Designing a minibinder against a Fur family regulator

An exposed β-strand beside a partly nonpolar helix poses a mixed chemical problem. The strand offers backbone hydrogen bonds to a partner lying in register, while the neighboring surface presents hydrophobic side chains bordered by polar and charged ones. The target here, a Fur family transcriptional regulator from Bacillota, presented such a site to a 68-residue minibinder. All structures and binding changes below were computed rather than measured, with each outcome reflecting how a structure prediction model rated that variant's interface.

Target sequence: MTKQRRLIYSIITNSKEHLSAEEIYKSAKKEMPNIAIGTIYRNLNLMIRDGEIRKVEIHNAPDRFDKNIINHDHLICDECGKLKDIIIKNFDKIIEKHSVDNITSYDLNIHYICPECKKKQA

Starting binder: GFYRFRAENRYIELTINAPRPMSRQRVVNFFRDLYRQLMRERGSASEDMLTAIDALRQVLEEEARLAQ

The predicted pose of the binder on its target:
Amino acid sequence: MTKQRRLIYSIITNSKEHLSAEEIYKSAKKEMPNIAIGTIYRNLNLMIRDGEIRKVEIHNAPDRFDKNIINHDHLICDECGKLKDIIIKNFDKIIEKHSVDNITSYDLNIHYICPECKKKQA
Amino acid sequence: GFYRFRAENRYIELTINAPRPMSRQRVVNFFRDLYRQLMRERGSASEDMLTAIDALRQVLEEEARLAQ
Repeated sequence: MTKQRRLIYSIITNSKEHLSAEEIYKSAKKEMPNIAIGTIYRNLNLMIRDGEIRKVEIHNAPDRFDKNIINHDHLICDECGKLKDIIIKNFDKIIEKHSVDNITSYDLNIHYICPECKKKQA
Repeated sequence: GFYRFRAENRYIELTINAPRPMSRQRVVNFFRDLYRQLMRERGSASEDMLTAIDALRQVLEEEARLAQ
């Protein structure tokens, strides 16, 4: 594992947040000032290919990266952008009930205004 | 397929990789069943999840109005 890959992986795994590539890049530059954004993307793609991390695709927002490679669903705050993992019991059964064909993968994202942001709006 | 449903300032996105897209009514019925499942689990739900359940309820109420 290269120095760059090890750094990027540690940034992802030490974060309590699901980081975008840009956020990973900014953190990586603190340790390696000359690191290129292309190096970030290349290593992210390699780690996804190797099953070490998972890409979370969000419509009209930057992709996020997740150490937890088990399929799970997310809450996304439209005010602050914070993303939270959720686990829904029997979600696979709900998916299967409503599909005409076999589903190979899914991503569910629920957009809301989180309690922290709601307090600020009050 | 990609499915988005909105009510006011809330929306739900679902991406499903399947050979054929689901009809809009199937997606609505899926979200209705999802809402019921989340309501069954609400006793152990975080504050964030409870807020998200309310957002899902609003989306489903809007879809019901449009269908009537």

In the starting model, the binder's second strand, Tyr11 to Asn17, paired with the target strand running from Thr104 to Tyr112. The binder's first helix lay across target residues Ile88 to His98, and its second helix reached the target's Leu75, Lys84 and Tyr112. All mutations were in the binder. Each mutant was built from and compared with the reference, meaning the best design up to that point, initially the starting binder.

The first mutant combined Y11N and T15M and was predicted to bind about as well as the reference. Tyr11 had touched the target's His111 and formed a hydrogen bond to it in addition to their backbone pairing. Asn11 lost that extra bond but kept the rest, and Met15 paired with the target's Asp107 as Thr15 had. The surviving backbone bonds may explain the lack of change. Neither mutation was kept.

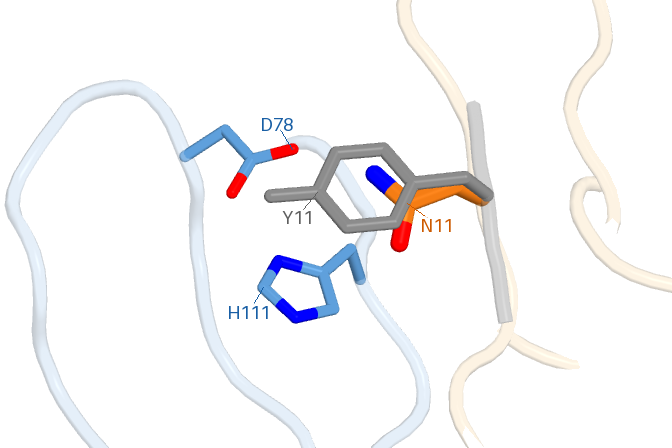
Y11N near target Asp78 and His111, with the old side chain in gray, the new one in orange and target residues in blue. Dashes in these pictures mark polar contacts in a single prediction; the discussion ignores those that don't recur across predictions.

With Y11T, the modelled interface improved greatly. Thr11 also gave up the extra hydrogen bond while staying paired and in contact with the target's His111. Elsewhere, binder residues Ile16, Met22 and Phe31 gained contacts with target Ile95, Ser99 and Leu108, respectively, although some others were lost. Threonine branches at its β-carbon and favors an extended backbone, so it may have steadied the pairing strand. This mutant became the reference.

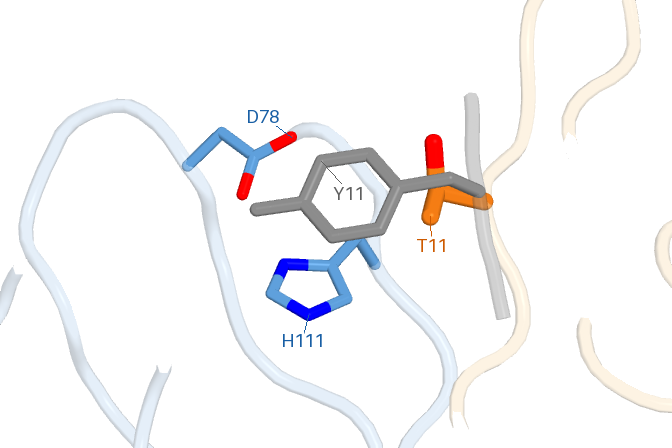
Y11T beside the target's Asp78 and His111.

The A18L mutant was predicted to bind far worse. In the loop after the pairing strand, Leu18 touched the target's Ile103 just as alanine had. However, the adjacent Asn17 lost its backbone pairing with target Thr104, and binder Ile12 came away from target Ile110. Leucine's forked, nonpolar side chain may have fitted this corner poorly and disturbed the strand. Ala18 stayed.

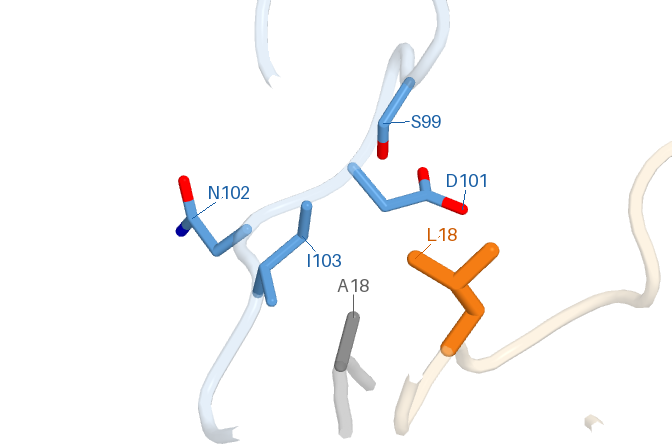
A18L with target residues Ser99, Asp101, Asn102 and Ile103.

Next came I12S with N17S, and the modelled interface deteriorated sharply. Ile12 had rested against the target's Leu108 and Ile110, whereas Ser12 scarcely reached the opposite strand. Ser17 remained paired with target Ser105 but lost asparagine's other hydrogen bonds, including those to target Thor104. Uncovering the nonpolar patch was a plausible cost, though the two mutations were not separated. Both were discarded.

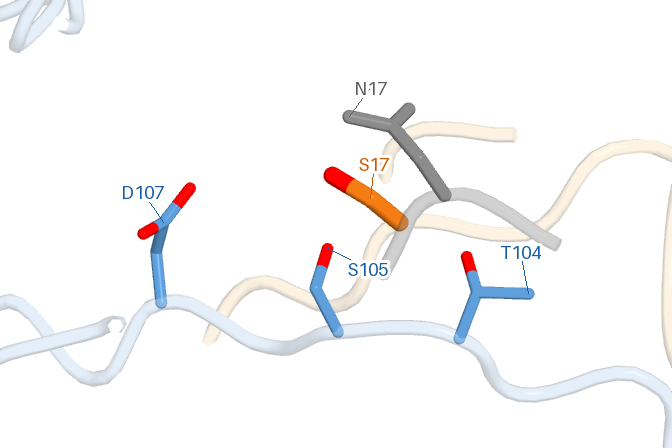
N17S opposite the target's Thr104, Ser105 and Asp107.

F30P and D33H, both in the first helix, together left predicted binding about the same. Phe30 had covered the target's Phe91, Ile94, Ile95 and His98, and Pro30 retained all but Ile94. His33 kept aspartate's hydrogen bond to target His98 and also met target Ile94 and Lys97. Proline usually strains a helix, so either the strain was mild here or histidine offset it. The reference was unchanged.

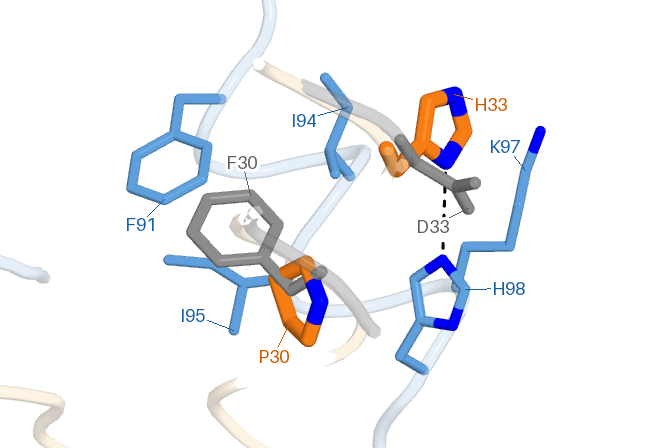
F30P and D33H facing target Phe91, Ile94, Ile95, Lys97 and His98.

Pairing L14K with F30P was expected to hurt binding severely. Leu14, on the pairing strand, had lain against the target's Leu108, but Lys14 only grazed target Asp107. This time Pro30 touched only the target's His98. Since proline had been tolerated alongside D33H, suspicion fell on placing a charged lysine in a hydrophobic position, although L14K was never tested alone. The pair was dropped.

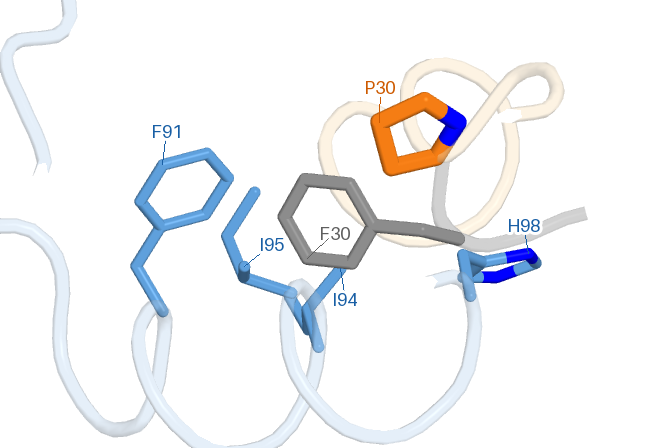
F30P with the target's Phe91, Ile94, Ile95 and His98.

A mutant carrying T11I and A18Q showed no appreciable change in predicted binding. Ile11, β-branched like threonine, preserved the contacts with target His111. Gln18 still touched target Ile103 and added a hydrogen bond to target Ser99. Size alone therefore seemed unlikely to explain the result with Leu18, and a flexible side chain with a polar tip may have suited this loop more readily than leucine did. Neither mutation was carried forward.

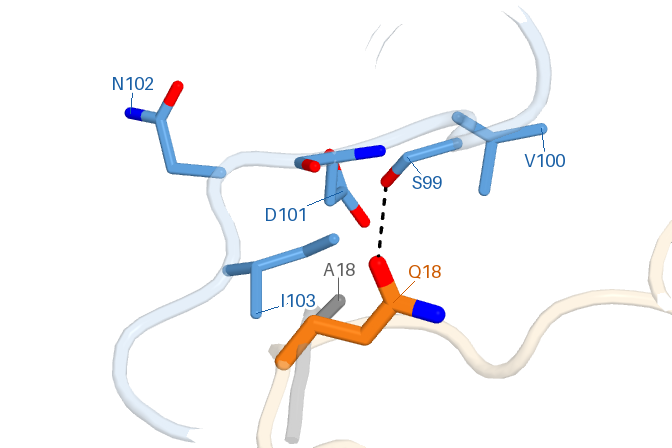
A18Q beside target residues Ser99, Val100, Asp101, Asn102 and Ile103.

The combination of R10Y and F30A was predicted to bind better. Tyr10, in the loop before the pairing strand, took over arginine's contact with the target's Tyr112. Ala30 touched only target His98, giving up the phenyl ring's hydrophobic contacts, while binder Met22 gained target Ile95, Leu14 gained target Tyr106 and Arg20 gained target Val100. An aromatic neighbor may have suited Tyr112, or the smaller residue at position 30 may have let the binder settle differently. Neither mutation could be credited alone, and both joined Y11T in the new reference.

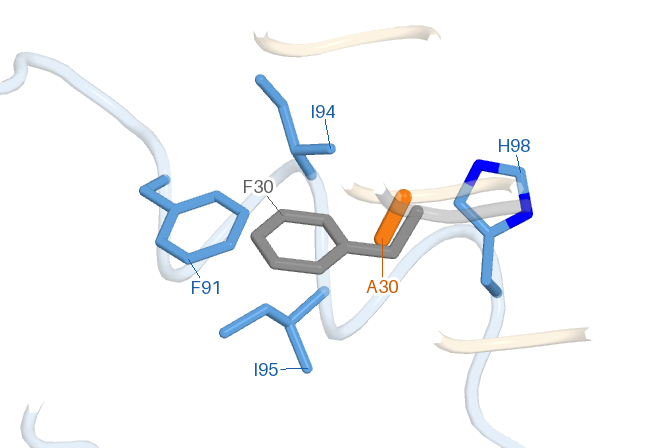
F30A facing target Phe91, Ile94, Ile95 and His98.

N17G made little difference to the modelled interface. Glycine lost asparagine's additional hydrogen bond to the target's Ser105 but maintained backbone pairing with both that residue and target Thor104. This end of the binder strand appeared to depend on its main chain more than its side chain. The reference retained Asn17.

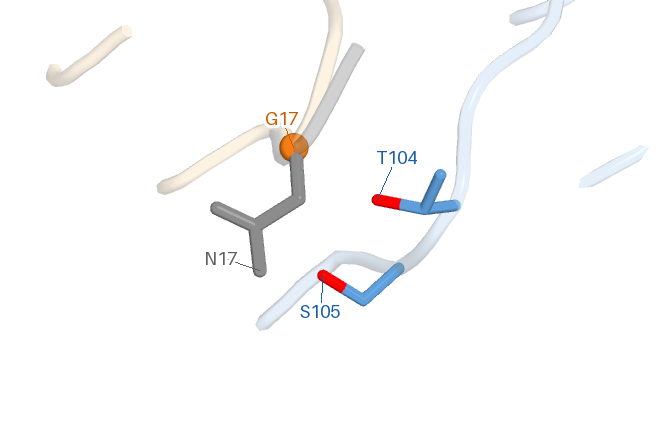
N17G opposite the target's Thr104 and Ser105.

When N17K was combined with L34Y, the modelled interface deteriorated. Lys17 preserved the strand pairing and lost the same side-chain bond that glycine had done without. Tyr34 kept leucine's contacts with target Ile88, Phe91 and Ile94 and added a hydrogen bond to the backbone of target Lys89, yet binder Arg26 and Asn29 no longer leaned on target His98. The larger ring may have displaced the first helix, though a cost from lysine could not be excluded. Both mutations were set aside.

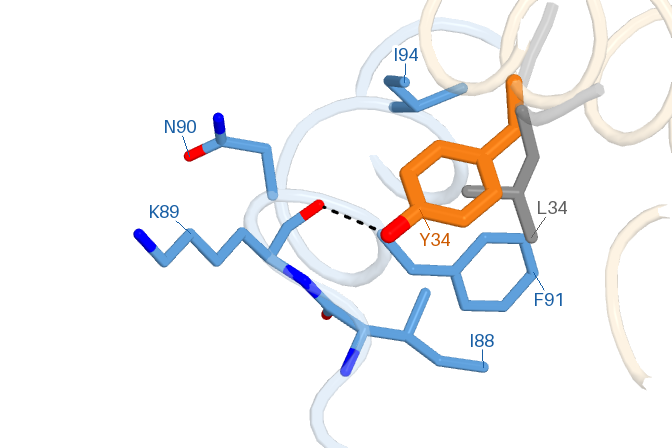
L34Y among target residues Ile88, Lys89, Asn90, Phe91 and Ile94.

F2Q together with D33M was expected neither to help nor to hurt. On the binder's first strand, Gln2 lost phenylalanine's contact with target His59. Met33 exchanged a salt bridge to target Lys97 and a hydrogen bond to target His98 for close contact with the target's Ile94 and His98. The lost interactions were perhaps dispensable, or methionine's nonpolar surface made up for them. The reference stood.

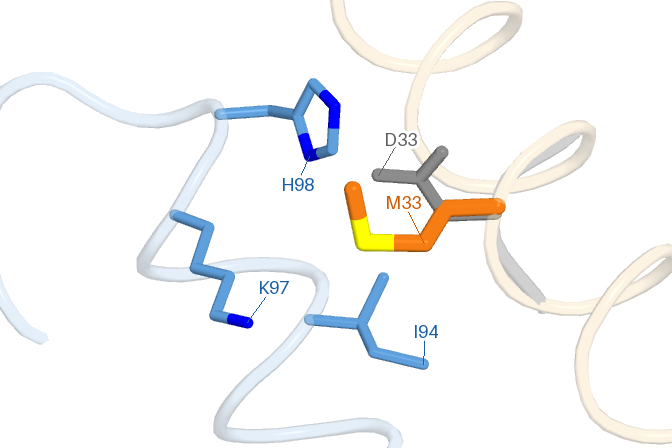
D33M near the target's Ile94, Lys97 and His98.

The mutant with D33P and L34F was predicted to bind worse. Pro33 lost aspartate's polar bonds and made only glancing contact with the target helix. Phe34 met the same target residues as leucine, but binder Arg26 and Asn29 again lost their close fit against target His98, and Phe31 left target Leu108. A helix distorted by proline, crowding by the aromatic ring, or both could have been responsible. Neither change was retained.

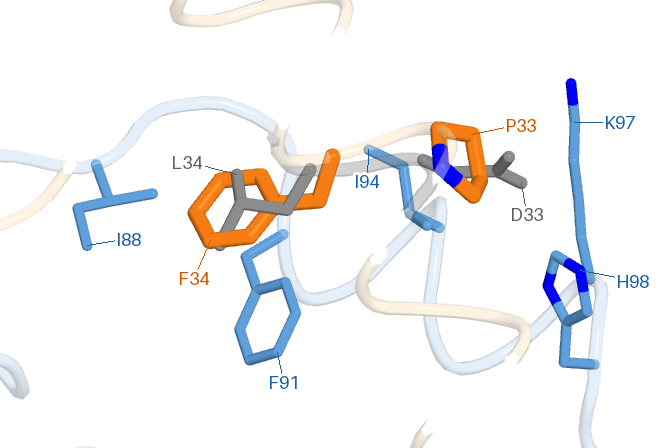
L34F and D33P with target Ile88, Phe91, Ile94, Lys97 and His98.

Predicted binding held steady with Q37M. Late in the first helix, Gln37 had formed a hydrogen bond to the backbone of the target's Lys89, whereas Met37 lay against target Ile94. With both polar and nonpolar partners in reach, this position seemed able to trade one for the other. Gln37 remained in the reference.

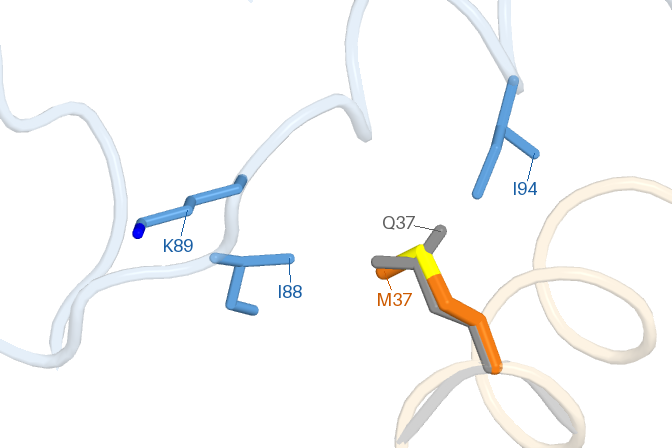
Q37M beside the target's Ile88, Lys89 and Ile94.

T11I on its own had essentially no effect on predicted binding. Ile11 kept the backbone pairing with target His111 and restored a side-chain contact there that Thr11 lacked in the current reference. That isoleucine matched threonine suggested that their shared β-branching mattered more than the hydroxyl group. Thr11 was kept.

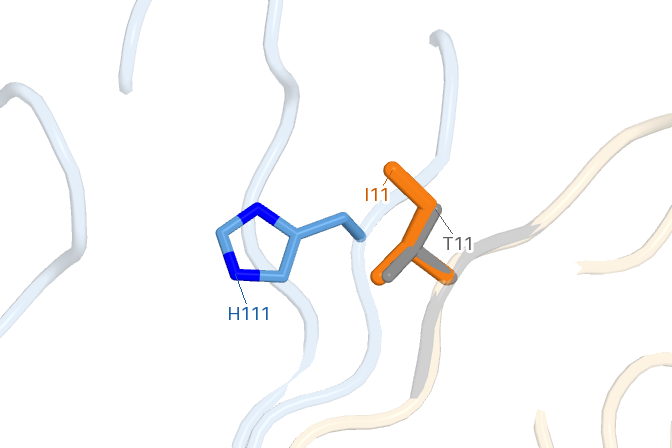
T11I next to the target's His111.

After M49Q, in the second helix, the modelled interface was about as good as before. Met49 had only brushed the target loop from Ile86 to Ile88, and Gln49 formed a hydrogen bond to the backbone of target Ile87. Such a bond may gain little when it merely replaces bonds to water. The mutation was not adopted.

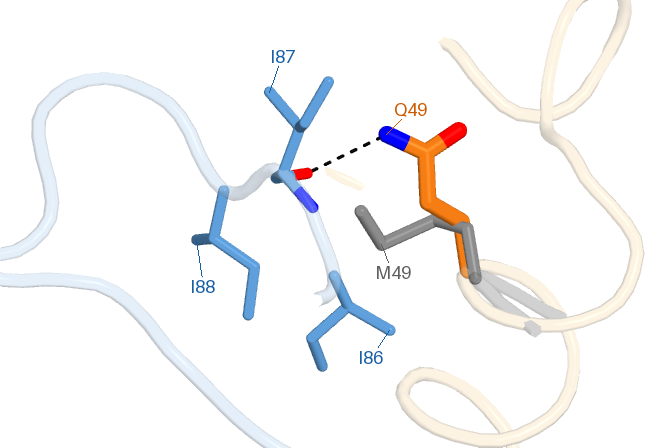
M49Q alongside target Ile86, Ile87 and Ile88.

Combining Y10F with M49Q gave a mutant predicted to bind much like the reference. Gln49 again bonded to the backbone of target Ile87, and Phe10 sat against target Tyr112 as tyrosine had. Because M49Q alone had been neutral, the hydroxyl of Tyr10 appeared unnecessary. The reference did not change.

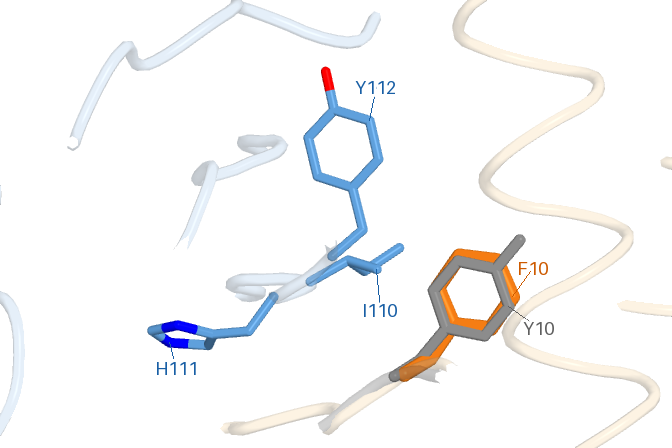
Y10F near the target's Ile110, His111 and Tyr112.

T15K was expected to leave binding roughly unchanged. Lys15 preserved threonine's backbone pairing with target Asp107 and added a salt bridge to target Glu57. The attraction may have been offset by the cost of desolvating the charges and restraining a long side chain. Thr15 stayed.

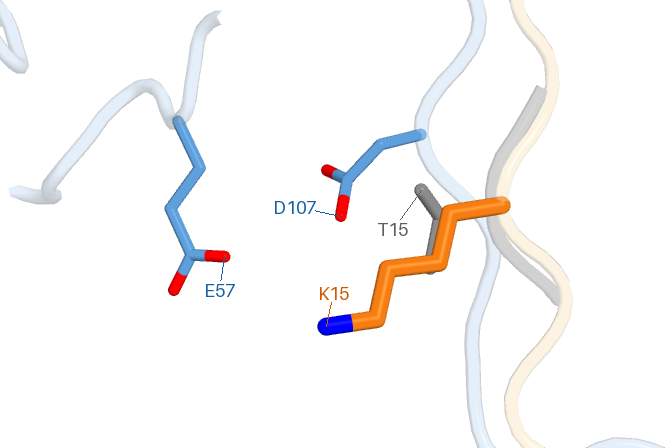
T15K with target residues Glu57 and Asp107.

For N29Y, the modelled interface neither improved nor deteriorated appreciably. Tyr29, in the first helix, touched the target's His98 as asparagine had, while the binder's neighboring Ala30 lost its contact with that histidine. The larger ring found no new partner, which may be why it offered no advantage, and it was not kept.

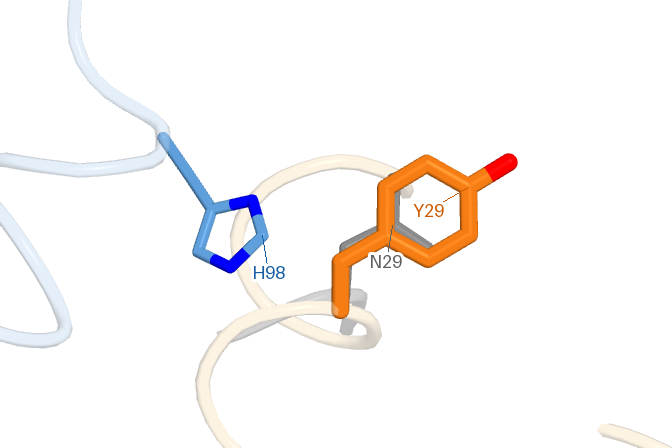
N29Y beside the target's His98.

The best design of the series carried R10Y, Y11T and F30A. It was predicted to bind far better than the starting binder, and its interface was modelled with confidence.

Final binder: GFYRFRAENYTIELTINAPRPMSRQRVVNAFRDLYRQLMRERGSASEDMLTAIDALRQVLEEEARLAQ

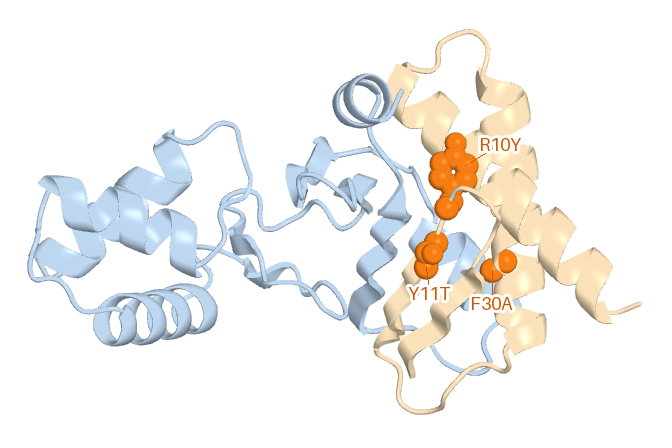
The whole final complex, with the target in pale blue, the binder in pale orange and the side chains that differ from the start as orange spheres.

Overall, the predictions favored a binder whose residues 11 to 17 kept their backbone pairing with the target strand from His111 back to Thor104. The clearest preference was for a β-branched residue, threonine or isoleucine, at binder position 11. Hydrophobic Ile12, Leu14 and Ile16 covered the target's Ile110, Leu108 and Ile103, while position 15 tolerated lysine and position 17 glycine. At the ends of the strand, the best-ranked designs had tyrosine or phenylalanine at position 10, against target Tyr112, and alanine at position 18, where glutamine had also been tolerated.

Along the binder's first helix, the predictions favored a small residue at position 30, at least in company with an aromatic residue at 10, and leucine at 34 against the target's Ile88, Phe91 and Ile94. Binder positions 33 and 37 accepted either polar side chains or methionine, and extra polar bonds from positions 15 and 49 brought no predicted gain. The models argued against leucine at 18 and, less certainly because these changes came in pairs, against polar or charged residues at 12 and 14, proline at 33 and aromatic rings at 34.